# Fitting a Minibinder to a DUF2511 Protein

A leucine on a loop of the target, a DUF2511 domain-containing protein from Gammaproteobacteria, meets side chains from both the second and third helices of a 76-residue minibinder. All structures and effects described here are computed predictions, plausible but not verified by measurement.

Target sequence: MKKWAWLLLACGISQSVLAAPPVTVSRHEMGKDVWAFSREEVMLSCGKEGALFAINPGTLAQYPLNEIGTQQMNNKQVNASPIAVIVDKRRSQHDVQRFMDLLIARAQTLCE

Starting binder: DILIIIIEILIRILRILIRRNRERGGDEGIQMRLEQILEFLEQYLQALEQGRMSERERRHLRRFLTSVIKIIIEVA

Folding the sequences together gives this model.
Amino acid sequence: MKKWAWLLLACGISQSVLAAPPVTVSRHEMGKDVWAFSREEVMLSCGKEGALFAINPGTLAQYPLNEIGTQQMNNKQVNASPIAVIVDKRRSQHDVQRFMDLLIARAQTLCE
Amino acid sequence: DILIIIIEILIRILRILIRRNRERGGDEGIQMRLEQILEFLEQYLQALEQGRMSERERRHLRRFLTSVIKIIIEVA
Repeated sequence: MKKWAWLLLACGISQSVLAAPPVTVSRHEMGKDVWAFSREEVMLSCGKEGALFAINPGTLAQYPLNEIGTQQMNNKQVNASPIAVIVDKRRSQHDVQRFMDLLIARAQTLCE
Repeated sequence: DILIIIIEILIRILRILIRRNRERGGDEGIQMRLEQILEFLEQYLQALEQGRMSERERRHLRRFLTSVIKIIIEVA
């Protein structure tokens, strides 16, 4: 009995667990003072090895948020473009970094 | 659930397009883009099947699916 129960649990345990699906964040939700992208909304995703991306919901173009994602972009492991493409150039470096830290924290929750 | 049915159909279409693009020696950028969309659809499908999506998240999913359909039409 105990060995057969273990076999059933082992079969169930071997199931694949995918990362959580992308989530949408917006300028309206986070506030004009915090938001540092030139776009009004992006999707956030967690990909392989903890790479984090922002994604244009209309074109599905993606942009890395963290170093892991940037390395995957540079190594051509993913089809992505530099985050600078969507950063609002009128924002200070400090404002951009604060915003990026918030997005990274939110996107990190998708890895689990 | 109609979203589950739609996603299952789109996954089948994407697998066909990914195979076709690979066999034709198609653009690698398009290949990677289609594969990324397939992965997102699989993640959404799993979340829906587990009952883990709020009504707000389902609205965003509908918009995402619209974008996916437009891309499929452009690639086809």

Each mutant carries substitutions in the binder and is compared with the template, the best design so far. The starting binder is the first template.

## The leucine loop and the proline pair

The binder's Ser67 hydrogen-bonds to the backbone of target Pro57 and rests against that loop's leucine, Leu60. Binder Gln36 and Glu42 only graze the target. Is Q36E+E42N+S67N deleterious to predicted binding?

Result: Yes, it is deleterious. Asn67 keeps the hydrogen bond but shifts its packing from target Leu60 to Gly58. The larger side chain may fit this loop less well.

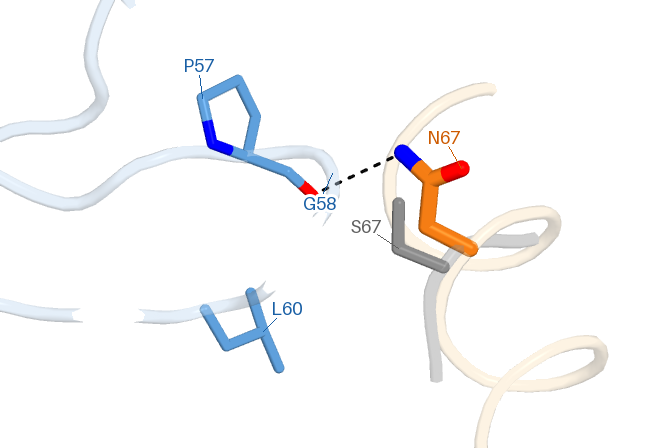
S67N beside target Pro57, Gly58 and Leu60, with the old side chain gray, the new one orange and the target's residues blue. Each close-up shows one of several predicted models, with close polar atoms joined by dashes; only those that persist from model to model count as bonds in the text.

Binder Met32 lies against target Gln77, Val78 and Asn79. Binder Tyr44 covers target Pro21 and Pro22 and hydrogen-bonds to the latter's backbone. How would you characterise the effect of M32Q+Y44I?

Result: Unfavourable, as modelled binding suffers. Gln32 gains backbone hydrogen bonds, but Ile44 reaches only target Pro21. Losing a flat ring, a good partner for proline, may outweigh the new bonds.

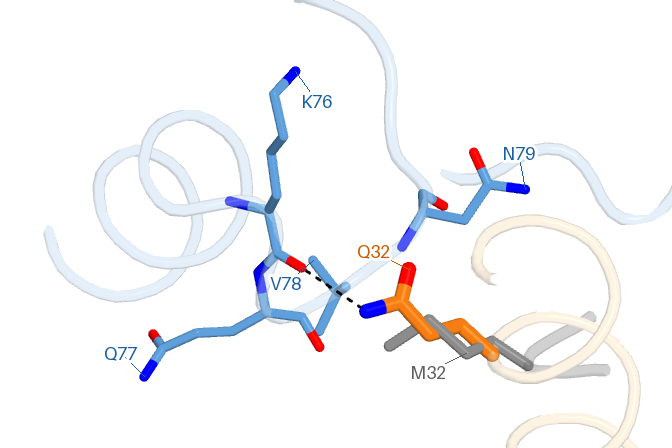
M32Q beside target Lys76, Gln77, Val78 and Asn79.

Binder Gln43 touches target Leu18, Ala19 and Pro21, while binder Ile71 meets target Leu60. With Q43P+I71L, would the binder be expected to hold on more firmly?

Result: No, less firmly. Leu71 preserves its contact, but Pro43 retains only target Pro21. Proline lacks the backbone NH that a helix relies on, making it the likelier cause.

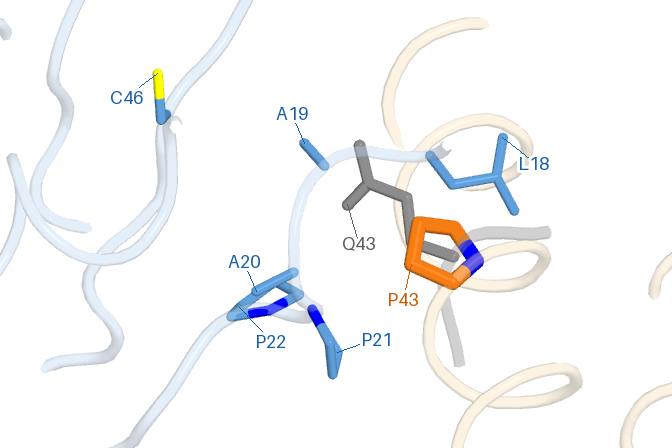
Q43P beside the target stretch from Leu18 to Pro22.

Binder Ile37 leans on target Leu60, and binder Glu42 brushes target Leu18. How does I37V+E42R compare with the template in predicted affinity?

Result: It matches the template closely. The shorter Val37 hardly reaches the loop, and Arg42 stays peripheral. Neither that packing nor the charge at position 42 appears decisive.

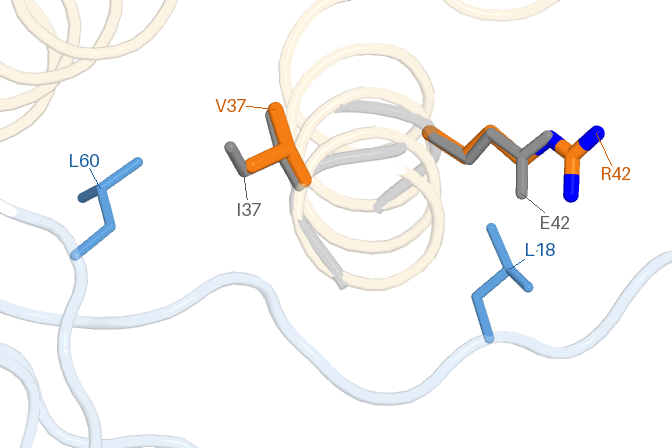
I37V+E42R with target Leu18 and Leu60.

Binder Arg33 and Tyr44 hydrogen-bond to the target backbone at Thr59 and Pro22, respectively. Is R33V+Y44F deleterious to modelled binding?

Result: No, it is neutral. Both bonds disappear, but Val33 touches target Asn79 and Phe44 still covers the proline pair. This suggests that the ring at position 44 matters more than its hydroxyl.

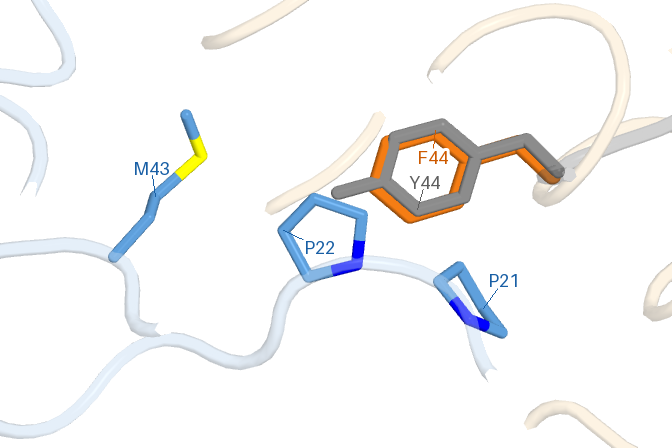
Y44F beside target Pro21, Pro22 and Met43.

Binder Arg56 forms a salt bridge with target Glu29, while binder Gln43 and Ile71 meet the target's Pro21 and Leu60 loops. What is the effect of Q43E+R56L+I71L?

Result: Neutral, with predicted binding essentially unaltered. Glu43 keeps glutamine's contacts, Leu71 loosens and Leu56 loses touch, while binder Arg33 picks up target Asn79. The salt bridge seems dispensable.

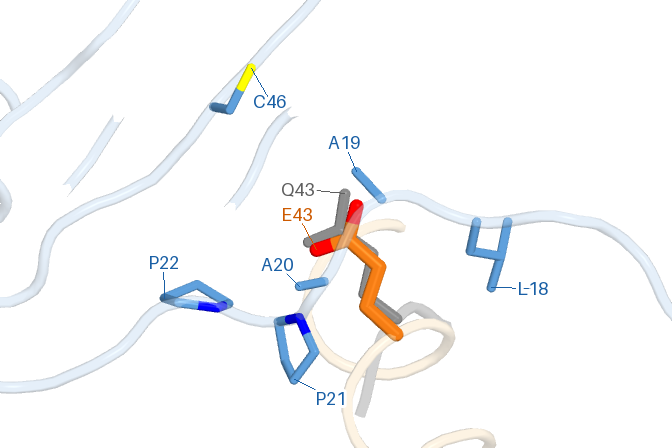
Q43E beside target Leu18, Ala19 and Pro21.

Binder Gln43 and Ala47 both sit against target Pro21, and binder Arg56 pairs with target Glu29. Would Q43N+A47S+R56M give a firmer predicted hold?

Result: No, a far weaker one. Asn43 bonds to the backbone of target Ala19, Ser47 still touches the proline, and Met56 only skims the glutamate. These contacts do not explain so large a loss, though a hydroxyl may be unwelcome in alanine's nonpolar spot.

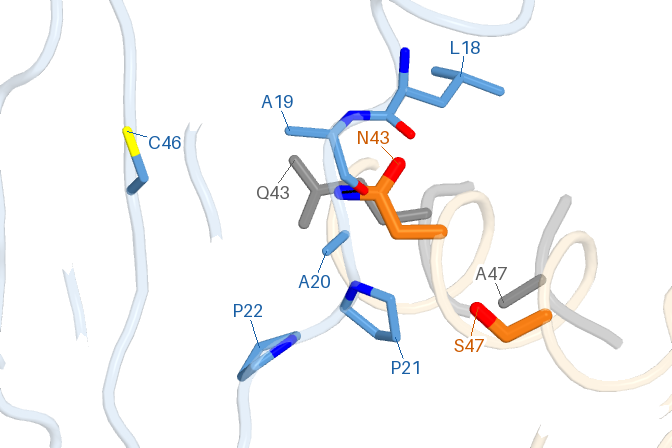
Q43N+A47S beside the target stretch from Leu18 to Pro22.

Binder Ala47 touches target Pro21, binder Phe64 spans target Met43 and Leu60, and binder Ser67 bonds to target Pro57. How does A47P+F64I+S67P compare with the template in computed affinity?

Result: It falls far short. All three new residues touch the target, but Pro67 loses serine's hydrogen bond, and binder Phe40 and Gln43 shed contacts. A proline in each interface helix probably distorts the binding face.

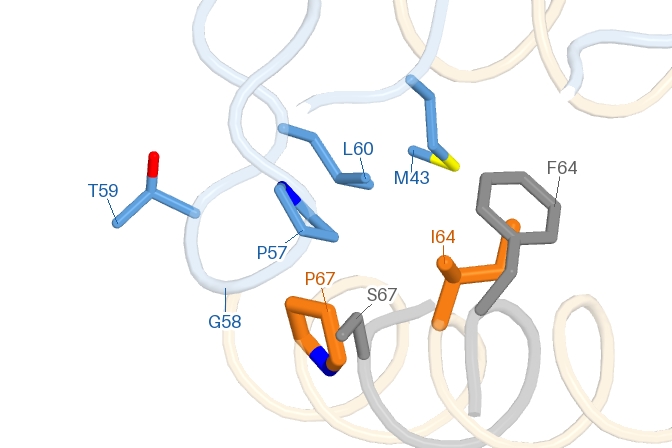
F64I+S67P beside target Met43 and the loop from Pro57 to Leu60.

The binder's Ile37, Ala47 and Arg56 meet the target's Leu60, Pro21 and Glu29, respectively. Is I37V+A47G+R56T deleterious to predicted binding?

Result: Yes, severely. Val37 makes only glancing contact, and Gly47 and Thr56 make none that lasts. Earlier mutants tolerate Val37 and the loss of the salt bridge, so suspicion falls on glycine, which removes a packing methyl group and tends to loosen helices.

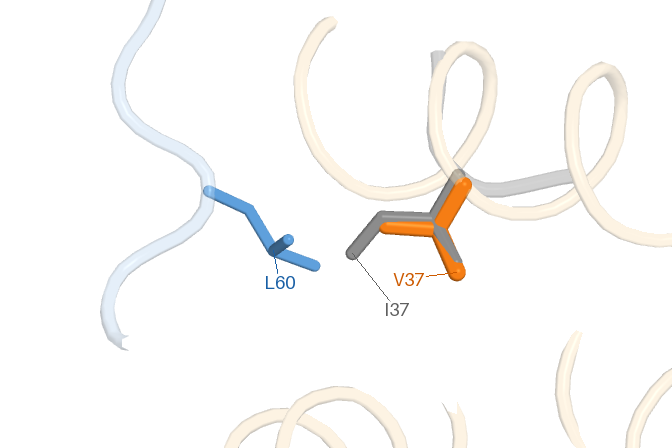
I37V beside target Leu60.

Binder Phe40 nestles among target Pro22, Ser45 and Ile55. Binder Gln46 lies against target Leu18 and bonds to its backbone. How would you characterise F40G+Q46M?

Result: Very unfavourable, as modelled binding suffers greatly. Neither new residue keeps a steady contact, although binder Gln36 gains target Leu60 and Gln62. Glycine probably leaves a gap and weakens the helix, and losing the hold on target Leu18 may add to the cost.

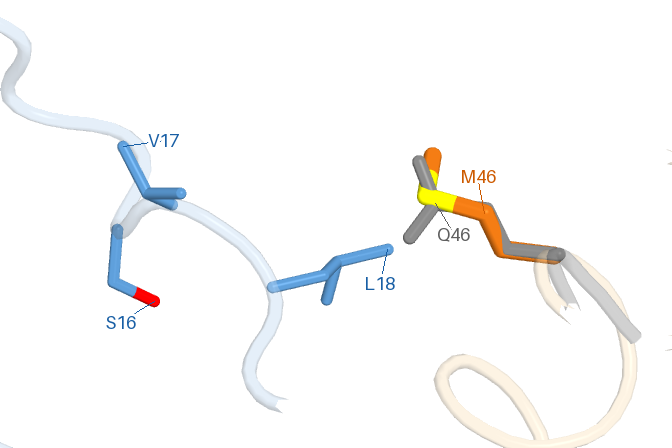
Q46M beside target Ser16, Val17 and Leu18.

Binder Glu42 grazes target Leu18, while binder Gln43 lies along target Leu18, Ala19 and Pro21. With E42R+Q43K, would the binder be expected to hold on more firmly?

Result: No, about as firmly as before. Arg42 remains marginal, while Lys43 follows target Ala19 to Pro21 and bonds to the backbone of target Cys46. Position 43 accepts either charge, so side-chain length may matter more.

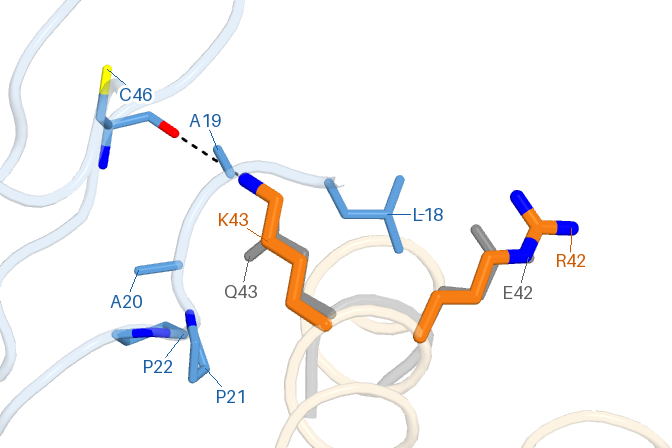
E42R+Q43K beside target Leu18 to Pro22 and Cys46.

Binder Tyr44 covers the target's proline pair, and binder Ile71 rests on target Leu60. How does Y44M+I71Q compare with the template in predicted affinity?

Result: It falls far below. Gln71 still meets the leucine loop, but Met44 leaves target Pro22 for Ala20 and Pro21. Binder Gln43 and Ala47 lose target Pro21 as binder Met53 and Glu57 gain it, suggesting that the aromatic ring helps position this target segment.

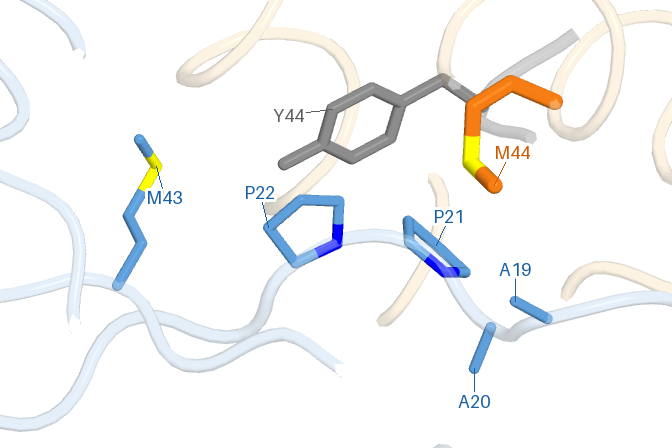
Y44M beside target Ala19 to Pro22 and Met43.

## The loop backbone and the charged contacts

Binder Arg33 bonds to the backbone of target Thr59, whereas binder Leu65 has no lasting contact with the target. Is R33H+L65N deleterious to predicted binding?

Result: No, it is advantageous, and this mutant becomes the template. His33 bonds to the backbone of target Leu60, while Asn65 stays out of contact. The compact histidine may suit the loop better, but an indirect effect of Asn65 cannot be excluded.

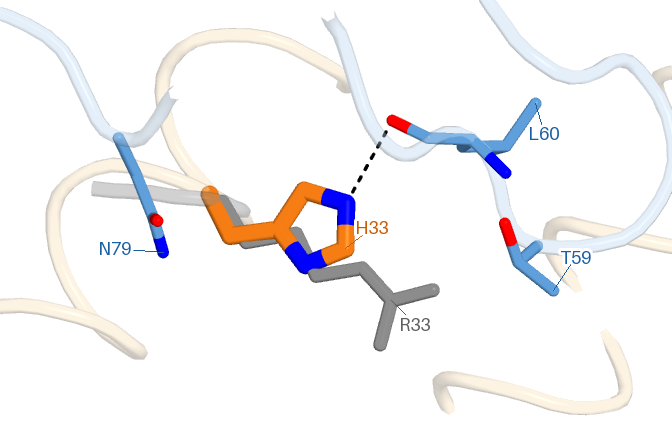
R33H beside target Thr59, Leu60 and Asn79.

In this template, binder Glu39 and Arg56 form salt bridges with target Lys48 and Glu29, and the arginine also bonds to the backbone of target Thr24. What is the effect of E39G+R56W?

Result: Unfavourable, as computed binding suffers. Gly39 loses contact and Trp56 merely brushes target Glu29. Since an earlier mutant tolerates losing the arginine, glycine in the helix or tryptophan's bulk may be responsible.

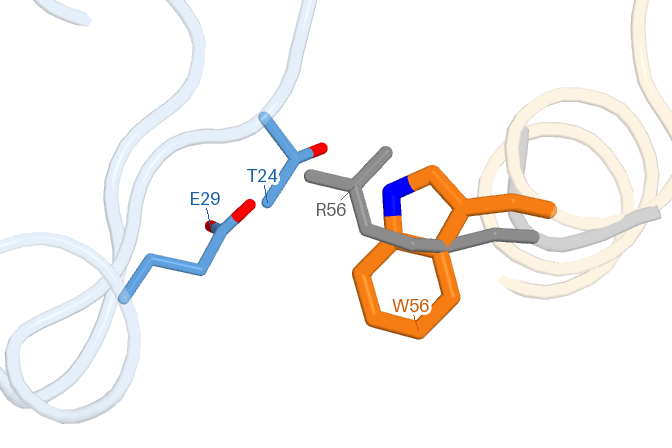
R56W beside target Thr24 and Glu29.

## The strands and their neighbouring loops

Binder Phe40 contacts target Pro22, Ser45 and Ile55, while binder Ile37 and Gln46 touch target Leu60 and Leu18. Would I37V+F40N+Q46E give a firmer modelled hold?

Result: No, about the same. Val37 and Glu46 keep their partners, and Asn40 retains only target Pro22. The contacts do not explain why so little is lost, but a ring at position 40 appears not to be essential.

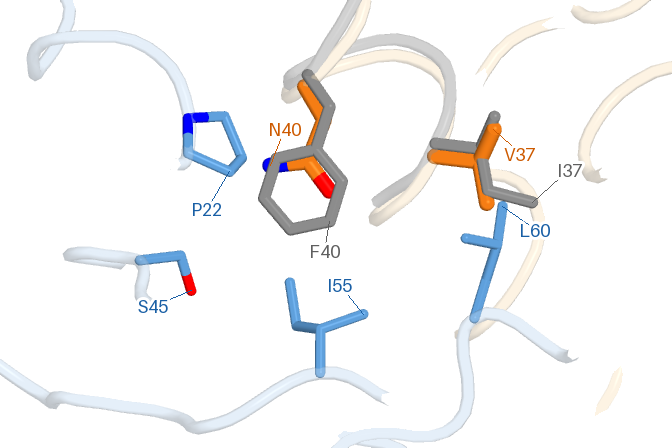
I37V+F40N with target Pro22, Ser45, Ile55 and Leu60.

Binder Met32 touches target Val78 and Asn79, binder Phe40 sits among target Pro22, Ser45 and Ile55, and binder His60 meets target Thr24. How does M32L+F40W+H60Y compare with the template in predicted affinity?

Result: It outperforms the template and replaces it. Leu32 lies against target Gln77 and Val78, Trp40 trades target Ser45 for Gln62, and Tyr60 stays on target Thr24. Larger rings may cover the strands better, though no single substitution can be credited.

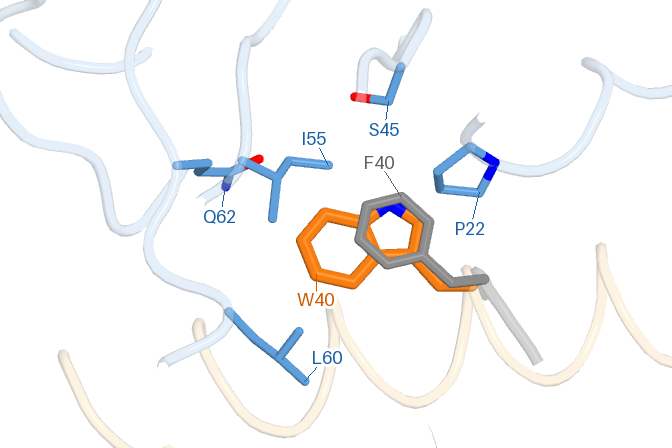
F40W beside target Pro22, Ser45, Ile55, Leu60 and Gln62.

Binder Tyr60 now rests on target Thr24, and binder Ile71 on target Leu60. Is Y60F+I71V deleterious to modelled binding?

Result: No, it is neutral. Phe60 adds target Met43 and Pro57, while Val71 scarcely reaches the loop. Binder His33 swaps its hydrogen bond for packing, and binder Trp40 loses target Gln62. Gains and losses may cancel, and the template stays.

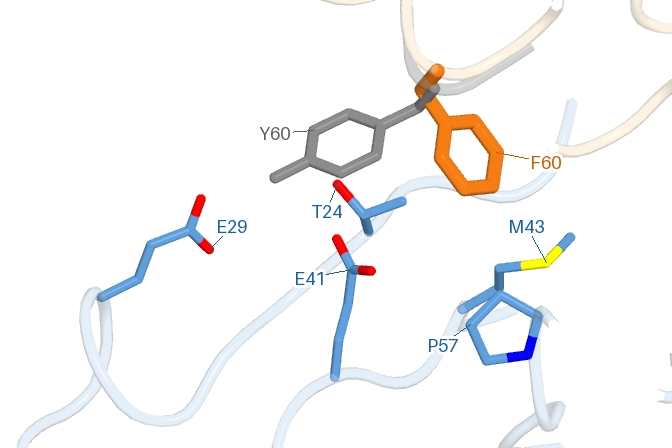
Y60F beside target Thr24, Met43 and Pro57.

Binder Glu39 and Arg56 pair with target Lys48 and Glu29, and binder Ile71 touches target Leu60. How would you characterise E39D+R56K+I71S?

Result: Neutral, with predicted binding about the same, so the template stays. Both salt bridges vanish, Ser71 only grazes the loop, and binder His33 again exchanges its hydrogen bond for packing. The lost contacts apparently contribute little, perhaps because water competes well for the polar ones.

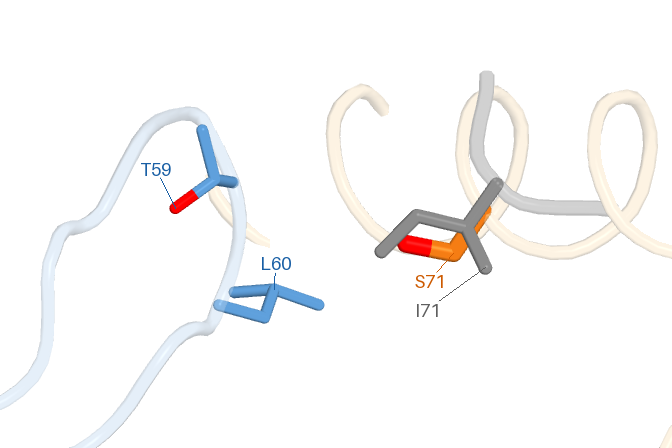
I71S beside target Thr59 and Leu60.

## The interface as a whole

The best design carries R33H+L65N and M32L+F40W+H60Y. It is predicted to bind far better than the starting binder, and its interface is modelled with confidence.

Final binder: DILIIIIEILIRILRILIRRNRERGGDEGIQLHLEQILEWLEQYLQALEQGRMSERERRYLRRFNTSVIKIIIEVA

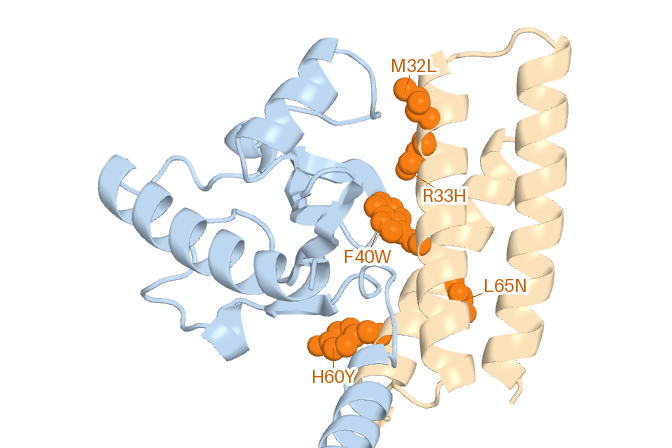
The final complex, with the target pale blue, the binder pale orange and the side chains that differ from the start as orange spheres.

Every mutant combines substitutions, so the preferences of single positions remain inferences. Against the target's Pro21 and Pro22, the predictions favour an aromatic ring at binder position 44, alanine at 47 and a long side chain, charged or neutral, at 43. Around the target's Leu60 loop, they favour histidine at binder position 33, tested only together with Asn65, and keeping the binder's Phe64 and Ser67. Leucine at 32, tryptophan at 40 and tyrosine or phenylalanine at 60 are favoured as a set, covering the target's Val78, Ile55 and Thr24.

The predictions leave more freedom at binder positions 37, 42 and 71, and do not require the salt bridges from 39 and 56. They argue against proline or glycine at the helical contact positions tested, against a non-aromatic residue at 44, and against replacing the binder's Ala47, whose substitution accompanies a large predicted loss each time.